Student: This site on a response regulator receiver domain protein is mostly helical, with acidic side chains right beside small alanines and larger nonpolar groups. How does a nanobody suit a surface that is both charged and greasy?

The target is: MPKRILLVDDNRDIADALAALVEFEGHQARCAADGQEALLVAGSFLPELAFVDWTLPDMSGGDLVGQLRLNPALSSTRYVLLSGHIDPDITARAAAAGFDKCLMKPVRLEDLLACL

The starting nanobody is: DVQLVESGGGLVQPGGSLRLSCAASGFTSNAKLFGWFRQAPGKEREFIGSIIRSEIDMFYAVSEKGRFTISRDNSKNTLYLQMNSLRPEDTAVYYCAALRREGGGTRRWYWGQGTLVTVSS

Tutor: We can compare each mutant with the parent, meaning the best design so far. All structures and binding outcomes here are computed predictions, not measurements. Numbering runs sequentially along each chain rather than by an antibody scheme.

Student: In the binder's CDR3, R107 forms salt bridges with target D16 and E23, and W109 rests on target A20 and L21. Does R107->H/W109->K make the binder stickier?

Tutor: No, it is predicted to be less sticky, and no reliable bound arrangement emerges. Losing charge pairing or nonpolar cover could be responsible, but the two effects can't be separated.

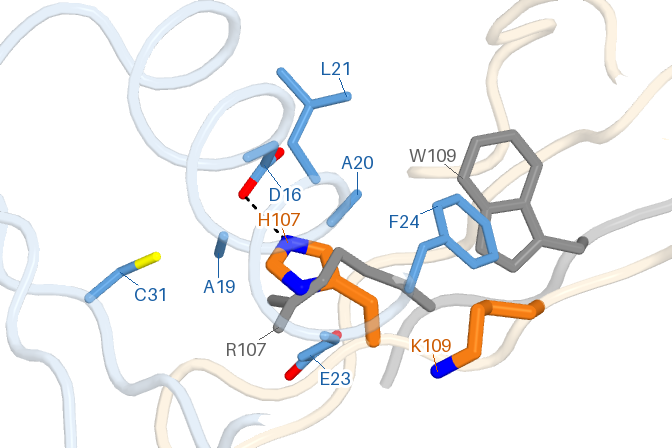
R107->H/W109->K near target D16, A20, L21 and E23, with old side chains gray, new ones orange and target residues blue. Only one of the repeated predictions is pictured each time, with dashes for its possible hydrogen bonds; the text counts only contacts that most of the models share.

Student: Binder R101, also in CDR3, makes a salt bridge with target D16. What happens to affinity with R101->H?

Tutor: Predicted affinity falls. Histidine offers D16 a hydrogen bond instead. Being shorter and mostly uncharged, it is probably a poorer partner for a carboxylate.

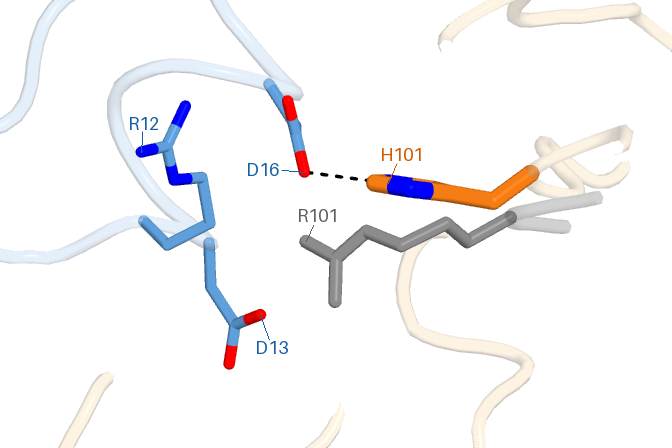
R101->H beside target R12, D13 and D16.

Student: CDR3's L99 touches target A20, while binder R107 pairs with target D16 and E23. How does L99->H/R107->K alter recognition?

Tutor: Modelled recognition worsens, and the binder's placement becomes uncertain. A polar ring may suit the alanine poorly, or lysine may fail to replace arginine; neither is isolated here.

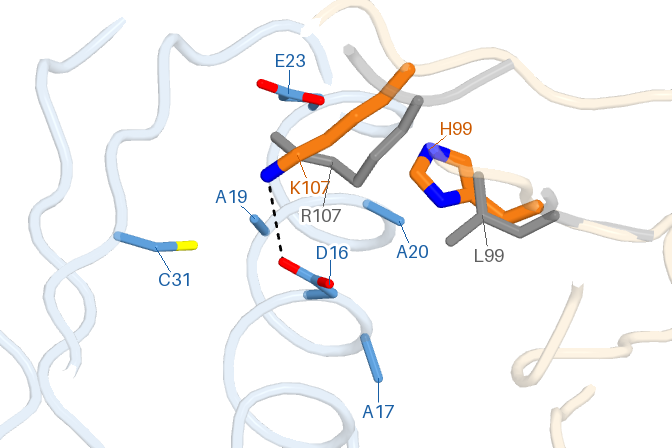
L99->H/R107->K with target D16, A17, A20 and E23.

Student: F59 in the binder's CDR2 lies against target V107. Could F59->I cost some grip?

Tutor: No, the predicted grip stays as before, so the parent is kept. Isoleucine meets target L18 instead, apparently trading one nonpolar contact for another.

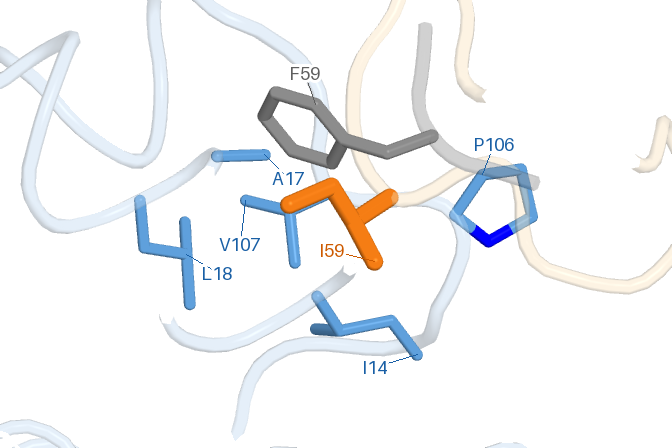
F59->I near target L18 and V107, with the old binder laid onto the new pose.

Student: Does R107->I, replacing the binder's partner for target D16 and E23, make it stickier?

Tutor: No, it is computed to be about equally sticky, and isn't adopted. Isoleucine still touches D16, without the salt bridges. Binder F34 gains target A17 and L21 as binder L33 leaves A17, so repacking may offset the lost charge.

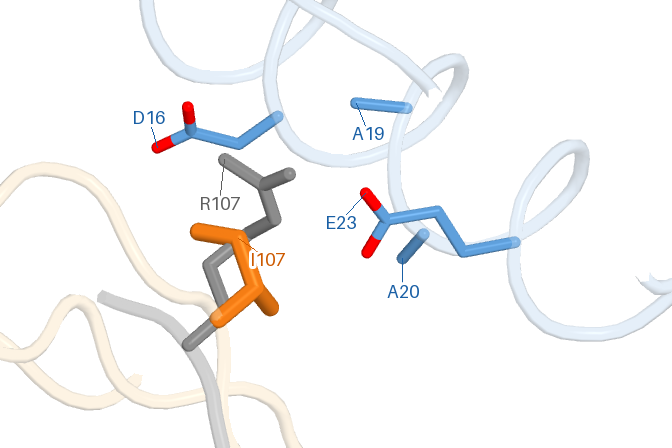
R107->I facing target D16, A19, A20 and E23.

Student: Take again binder R107, on those acids, and W109, on target A20 and L21. What happens to affinity with R107->W/W109->K?

Tutor: Predicted affinity falls steeply, with no trustworthy pose to inspect. Putting a bulky ring by the acids and a charge by the nonpolar patch plausibly mismatches both.

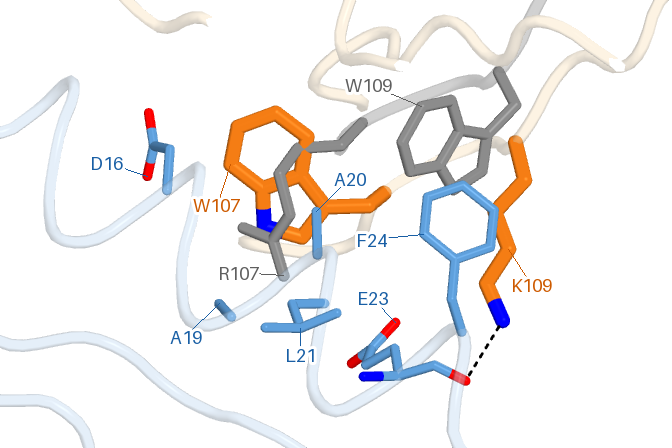
R107->W/W109->K near target D16, A20, L21 and E23.

Student: How does F59->M, at the binder's contact with target V107, alter recognition?

Tutor: Recognition is essentially unchanged in the prediction, and the parent stays. Methionine settles on target A17, while binder R107 gains a hydrogen bond to the backbone of target A29. Position 59 seems not to need a ring.

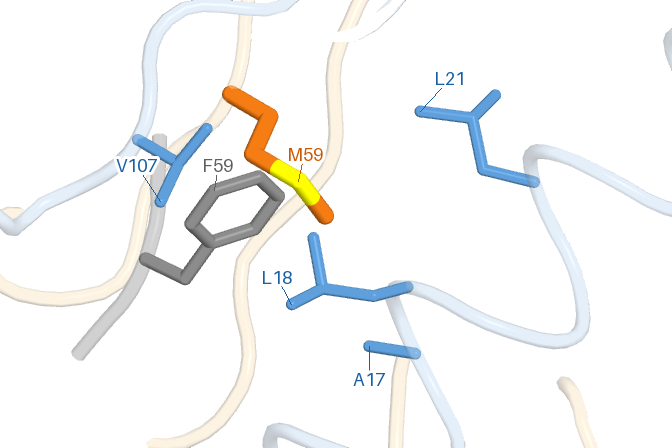
F59->M near target A17, L18, L21 and V107, with the old binder superimposed on the new pose.

Student: Binder L33 in CDR1 touches target A17, and G105 in CDR3 has no lasting contact. Could L33->M/G105->N cost some grip?

Tutor: No, the predicted grip tightens, and this mutant becomes the parent. M33 spans target A17 and L21, while N105 lies against target R30 and hydrogen-bonds to the backbone of target C31. Binder R107 also bonds to the target's A29 backbone, though binder K32 loses its salt bridge to target D13. Either wider nonpolar cover or the new backbone bonds could explain the gain.

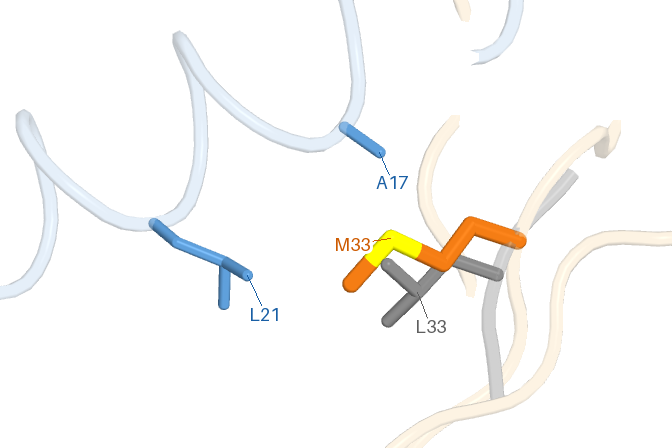
L33->M against target A17 and L21.

Student: Binder K32 in CDR1 still touches target D13, and binder L99 sits on target A20. Does K32->N/L99->Y make this parent stickier?

Tutor: No, it is expected to be less sticky. N32 hydrogen-bonds to target D16, and Y99 touches target D16 and A20 and bonds to E23. Among other shifts, binder I52 and D57 leave target I14, and binder R45 leaves target F24. The new contacts may not repay that lost packing.

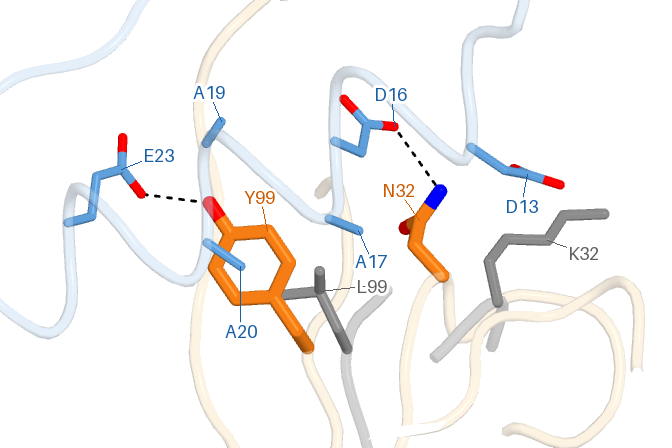
K32->N/L99->Y with target D13, D16, A20 and E23.

Student: Binder R107 now engages target D16, A19, E23 and the A29 backbone. What happens to affinity with R107->W alone?

Tutor: Computed affinity falls sharply, and no dependable pose remains. Since isoleucine is tolerated in the starting design, lost charge may not be the whole cause; the broad, rigid ring probably fits badly.

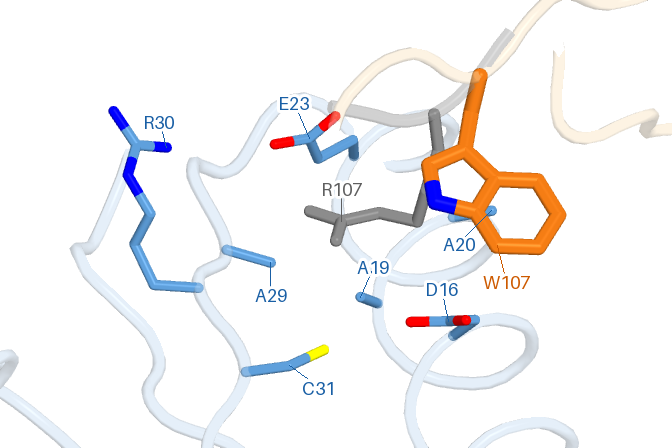
R107->W among target D16, A19, E23 and A29.

Student: Binder K32 contacts target D13, and CDR2's D57 contacts target I14. How does K32->H/D57->W alter recognition?

Tutor: Predicted recognition is about the same, so neither is carried forward. H32 hydrogen-bonds to D13, and W57 spreads over target I14, L18, K105, P106 and V107. However, binder F59 leaves V107, and binder R45 and W111 leave target F24, so gains and losses may cancel.

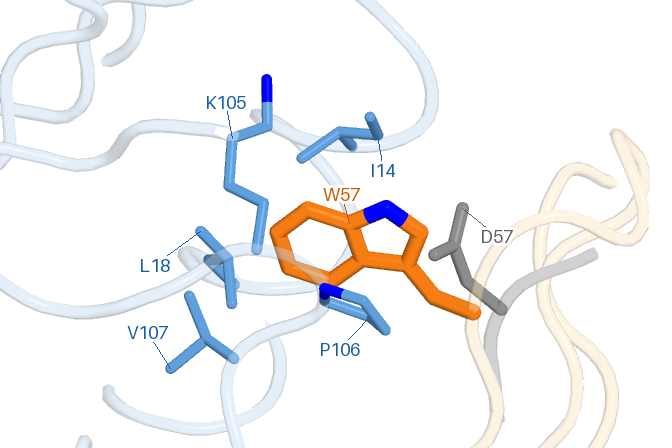
D57->W beside target I14, L18, K105, P106 and V107.

Student: I52 in the binder's CDR2 rests on target I14 and A17. Could I52->W cost some grip?

Tutor: Yes, the modelled grip loosens. Tryptophan touches target D13 and A17 but misses I14. Binder D57 also loses I14, and binder M33 loses target L21, suggesting that the ring disturbs the packing around it.

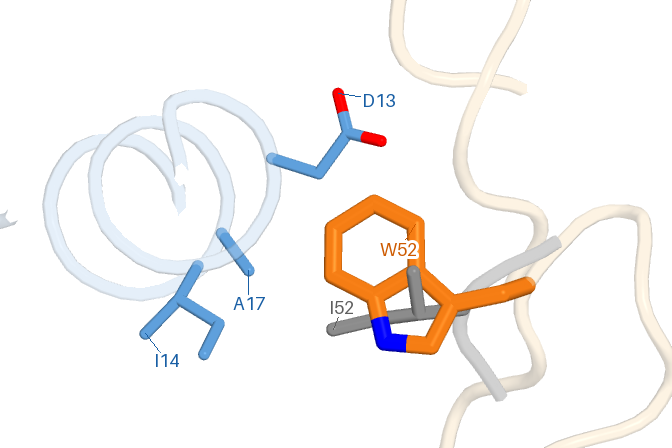
I52->W with target D13, I14 and A17.

Student: Does K32->V, where the binder's lysine leans on target D13, make it stickier?

Tutor: Yes, it is predicted to be stickier, and becomes the parent. Valine keeps the D13 contact and binder W109 regains target L21, although binder D57 and R107 shed some contacts. With the lysine's salt bridge already gone, a compact side chain may fill the spot with less flexibility to lose.

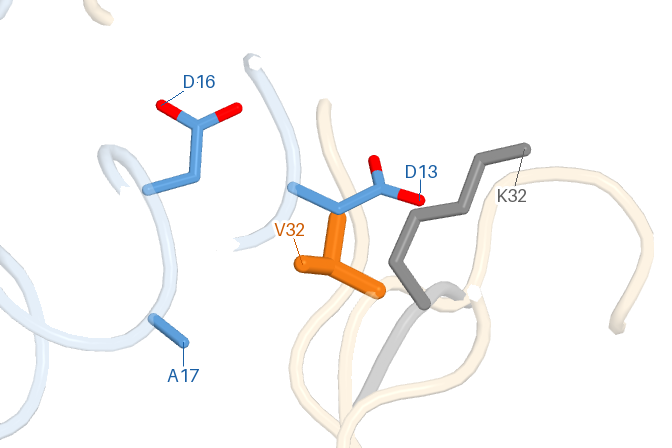
K32->V near target D13, D16 and A17.

Student: In this parent, binder F59 covers target L18, L21 and V107. What happens to affinity with F59->Q?

Tutor: Predicted affinity holds steady, and F59 stays. Glutamine makes no persistent contact, so the phenylalanine's packing apparently contributes little. A residue can sit in an interface without carrying it.

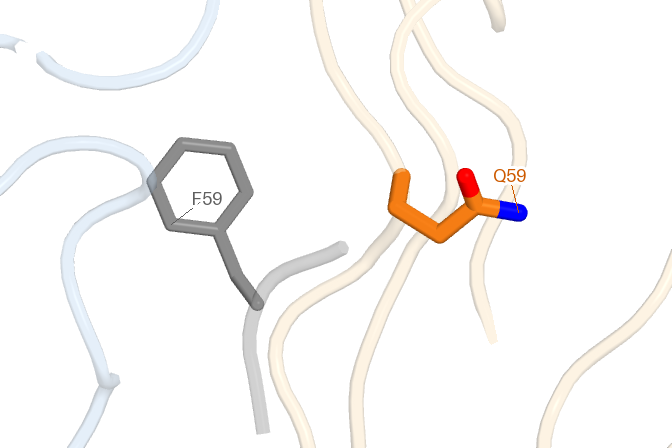
F59->Q with the old binder laid onto the new pose and no target residue close enough to draw.

Student: Binder I52 now touches target D13 and A17. How does I52->L alter recognition?

Tutor: Modelled recognition improves, making this the parent. Leucine reaches target I14 as well as D13 and A17, and binder R107 regains target A19, though binder R45 and W109 lose some packing. The two side chains are isomers, so the benefit probably comes from shape: leucine branches farther from the backbone.

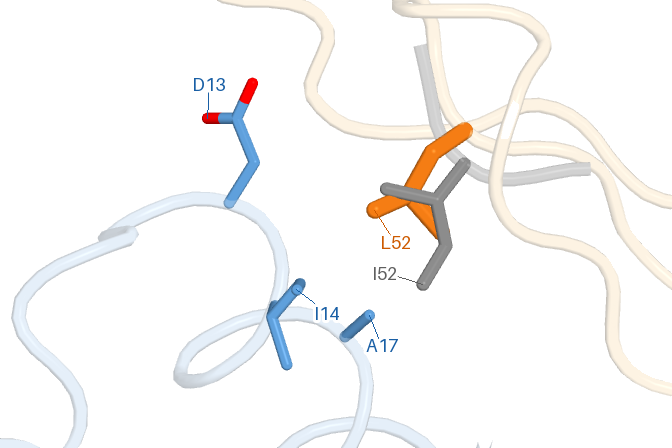
I52->L against target D13, I14 and A17.

Student: Binder L52 covers target D13, I14 and A17, and its neighbour R53 forms a salt bridge with D13. Could L52->N/R53->S cost some grip?

Tutor: Yes, the grip is predicted to loosen. N52 has no stable contact, S53 only grazes D13, and binder N105 lets go of target R30 and C31. Nonpolar packing and a charge pair vanish together, so either could matter.

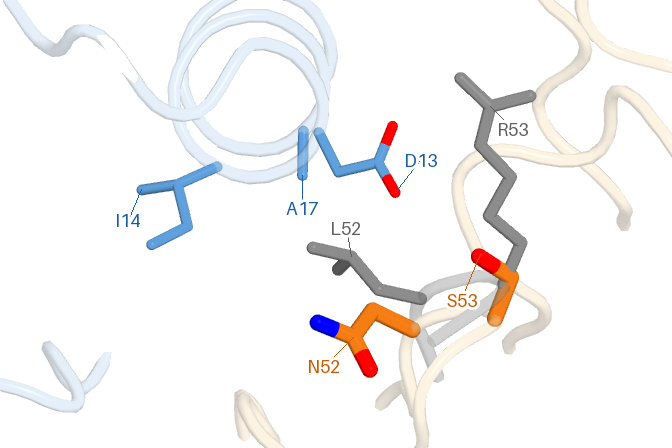
L52->N/R53->S near target D13, I14 and A17.

Student: Does L52->Y, replacing the binder's leucine on that same patch, make it stickier?

Tutor: No, it is computed to be far less sticky. Tyrosine retains only target A17. Like tryptophan, it suggests that aromatic rings fit poorly here, though the contacts don't explain why the drop is so large.

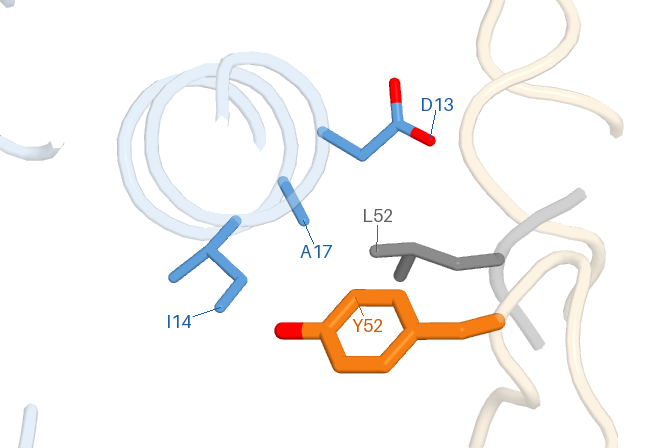
L52->Y beside target D13, I14 and A17.

Student: Binder R107 pairs with target D16 and E23, touches A19 and bonds to the A29 backbone. What happens to affinity with R107->K?

Tutor: Expected affinity falls. Lysine holds only D16, and binder N105 loses target R30 and C31. Arginine's forked tip probably links partners that lysine cannot span, so positive charge alone seems insufficient.

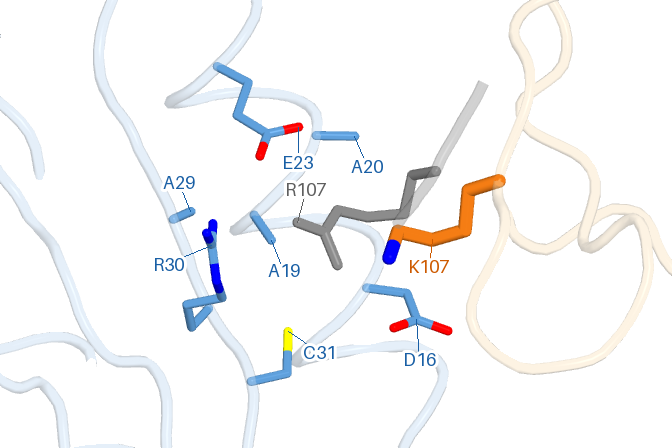
R107->K among target D16, E23, A29, R30 and C31.

Student: Binder V32 sits against target D13 and D16. How does V32->Y alter recognition?

Tutor: Predicted recognition worsens. Tyrosine touches the same acids, but binder L52 loses target A17, and binder N105 loses target R30 and C31. The larger side chain may nudge the other loops out of position.

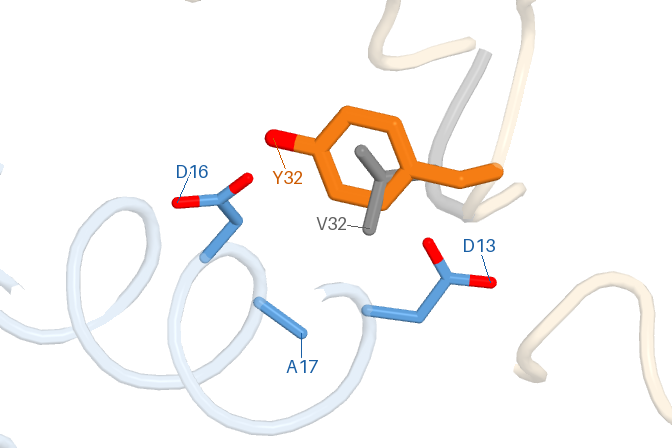
V32->Y with target D13, D16 and A17.

Student: Which design comes out best overall?

Tutor: The one carrying K32->V/L33->M/I52->L/G105->N. It is predicted to bind far better than the start, with a confidently modelled interface.

Its sequence is: DVQLVESGGGLVQPGGSLRLSCAASGFTSNAVMFGWFRQAPGKEREFIGSILRSEIDMFYAVSEKGRFTISRDNSKNTLYLQMNSLRPEDTAVYYCAALRREGGNTRRWYWGQGTLVTVSS

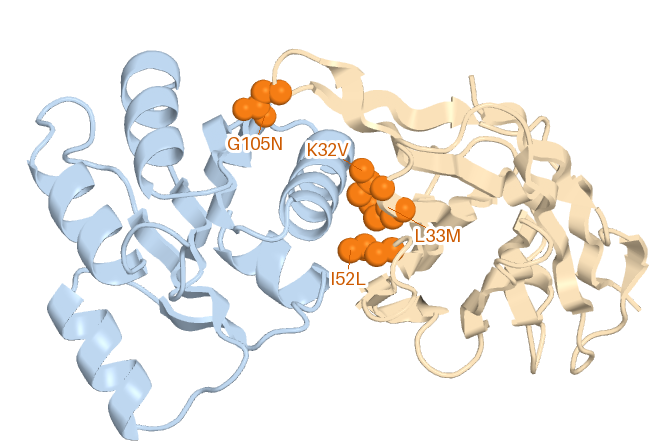
The whole final complex, with the target pale blue, the binder pale orange and side chains that differ from the start as orange spheres.

Student: So what does this target want from a binder?

Tutor: The predictions favor well-shaped aliphatic side chains along the target's helix: valine at binder position 32 against D13 and D16, and leucine at 52 over D13, I14 and A17. They also favor binder M33, on target A17 and L21, together with binder N105, bonded to the target's C31 backbone, although that pair is only assessed jointly.

For the target's acids, they favor arginine: binder R101 for D13 and D16, and binder R107 for D16 and E23, with isoleucine an even trade at 107 in the starting design. Binder R53 also pairs with target D13, binder L99 and W109 cover target A20, and framework F37 and F47 cover target F24, but their individual contributions are unresolved.

Binder position 59 tolerates varied side chains. The predictions argue against aromatic rings at binder position 52, tyrosine at 32, histidine at 101, and tryptophan or lysine at 107. Overall, they favor a side chain that fits its own spot while leaving the other loops seated on the target.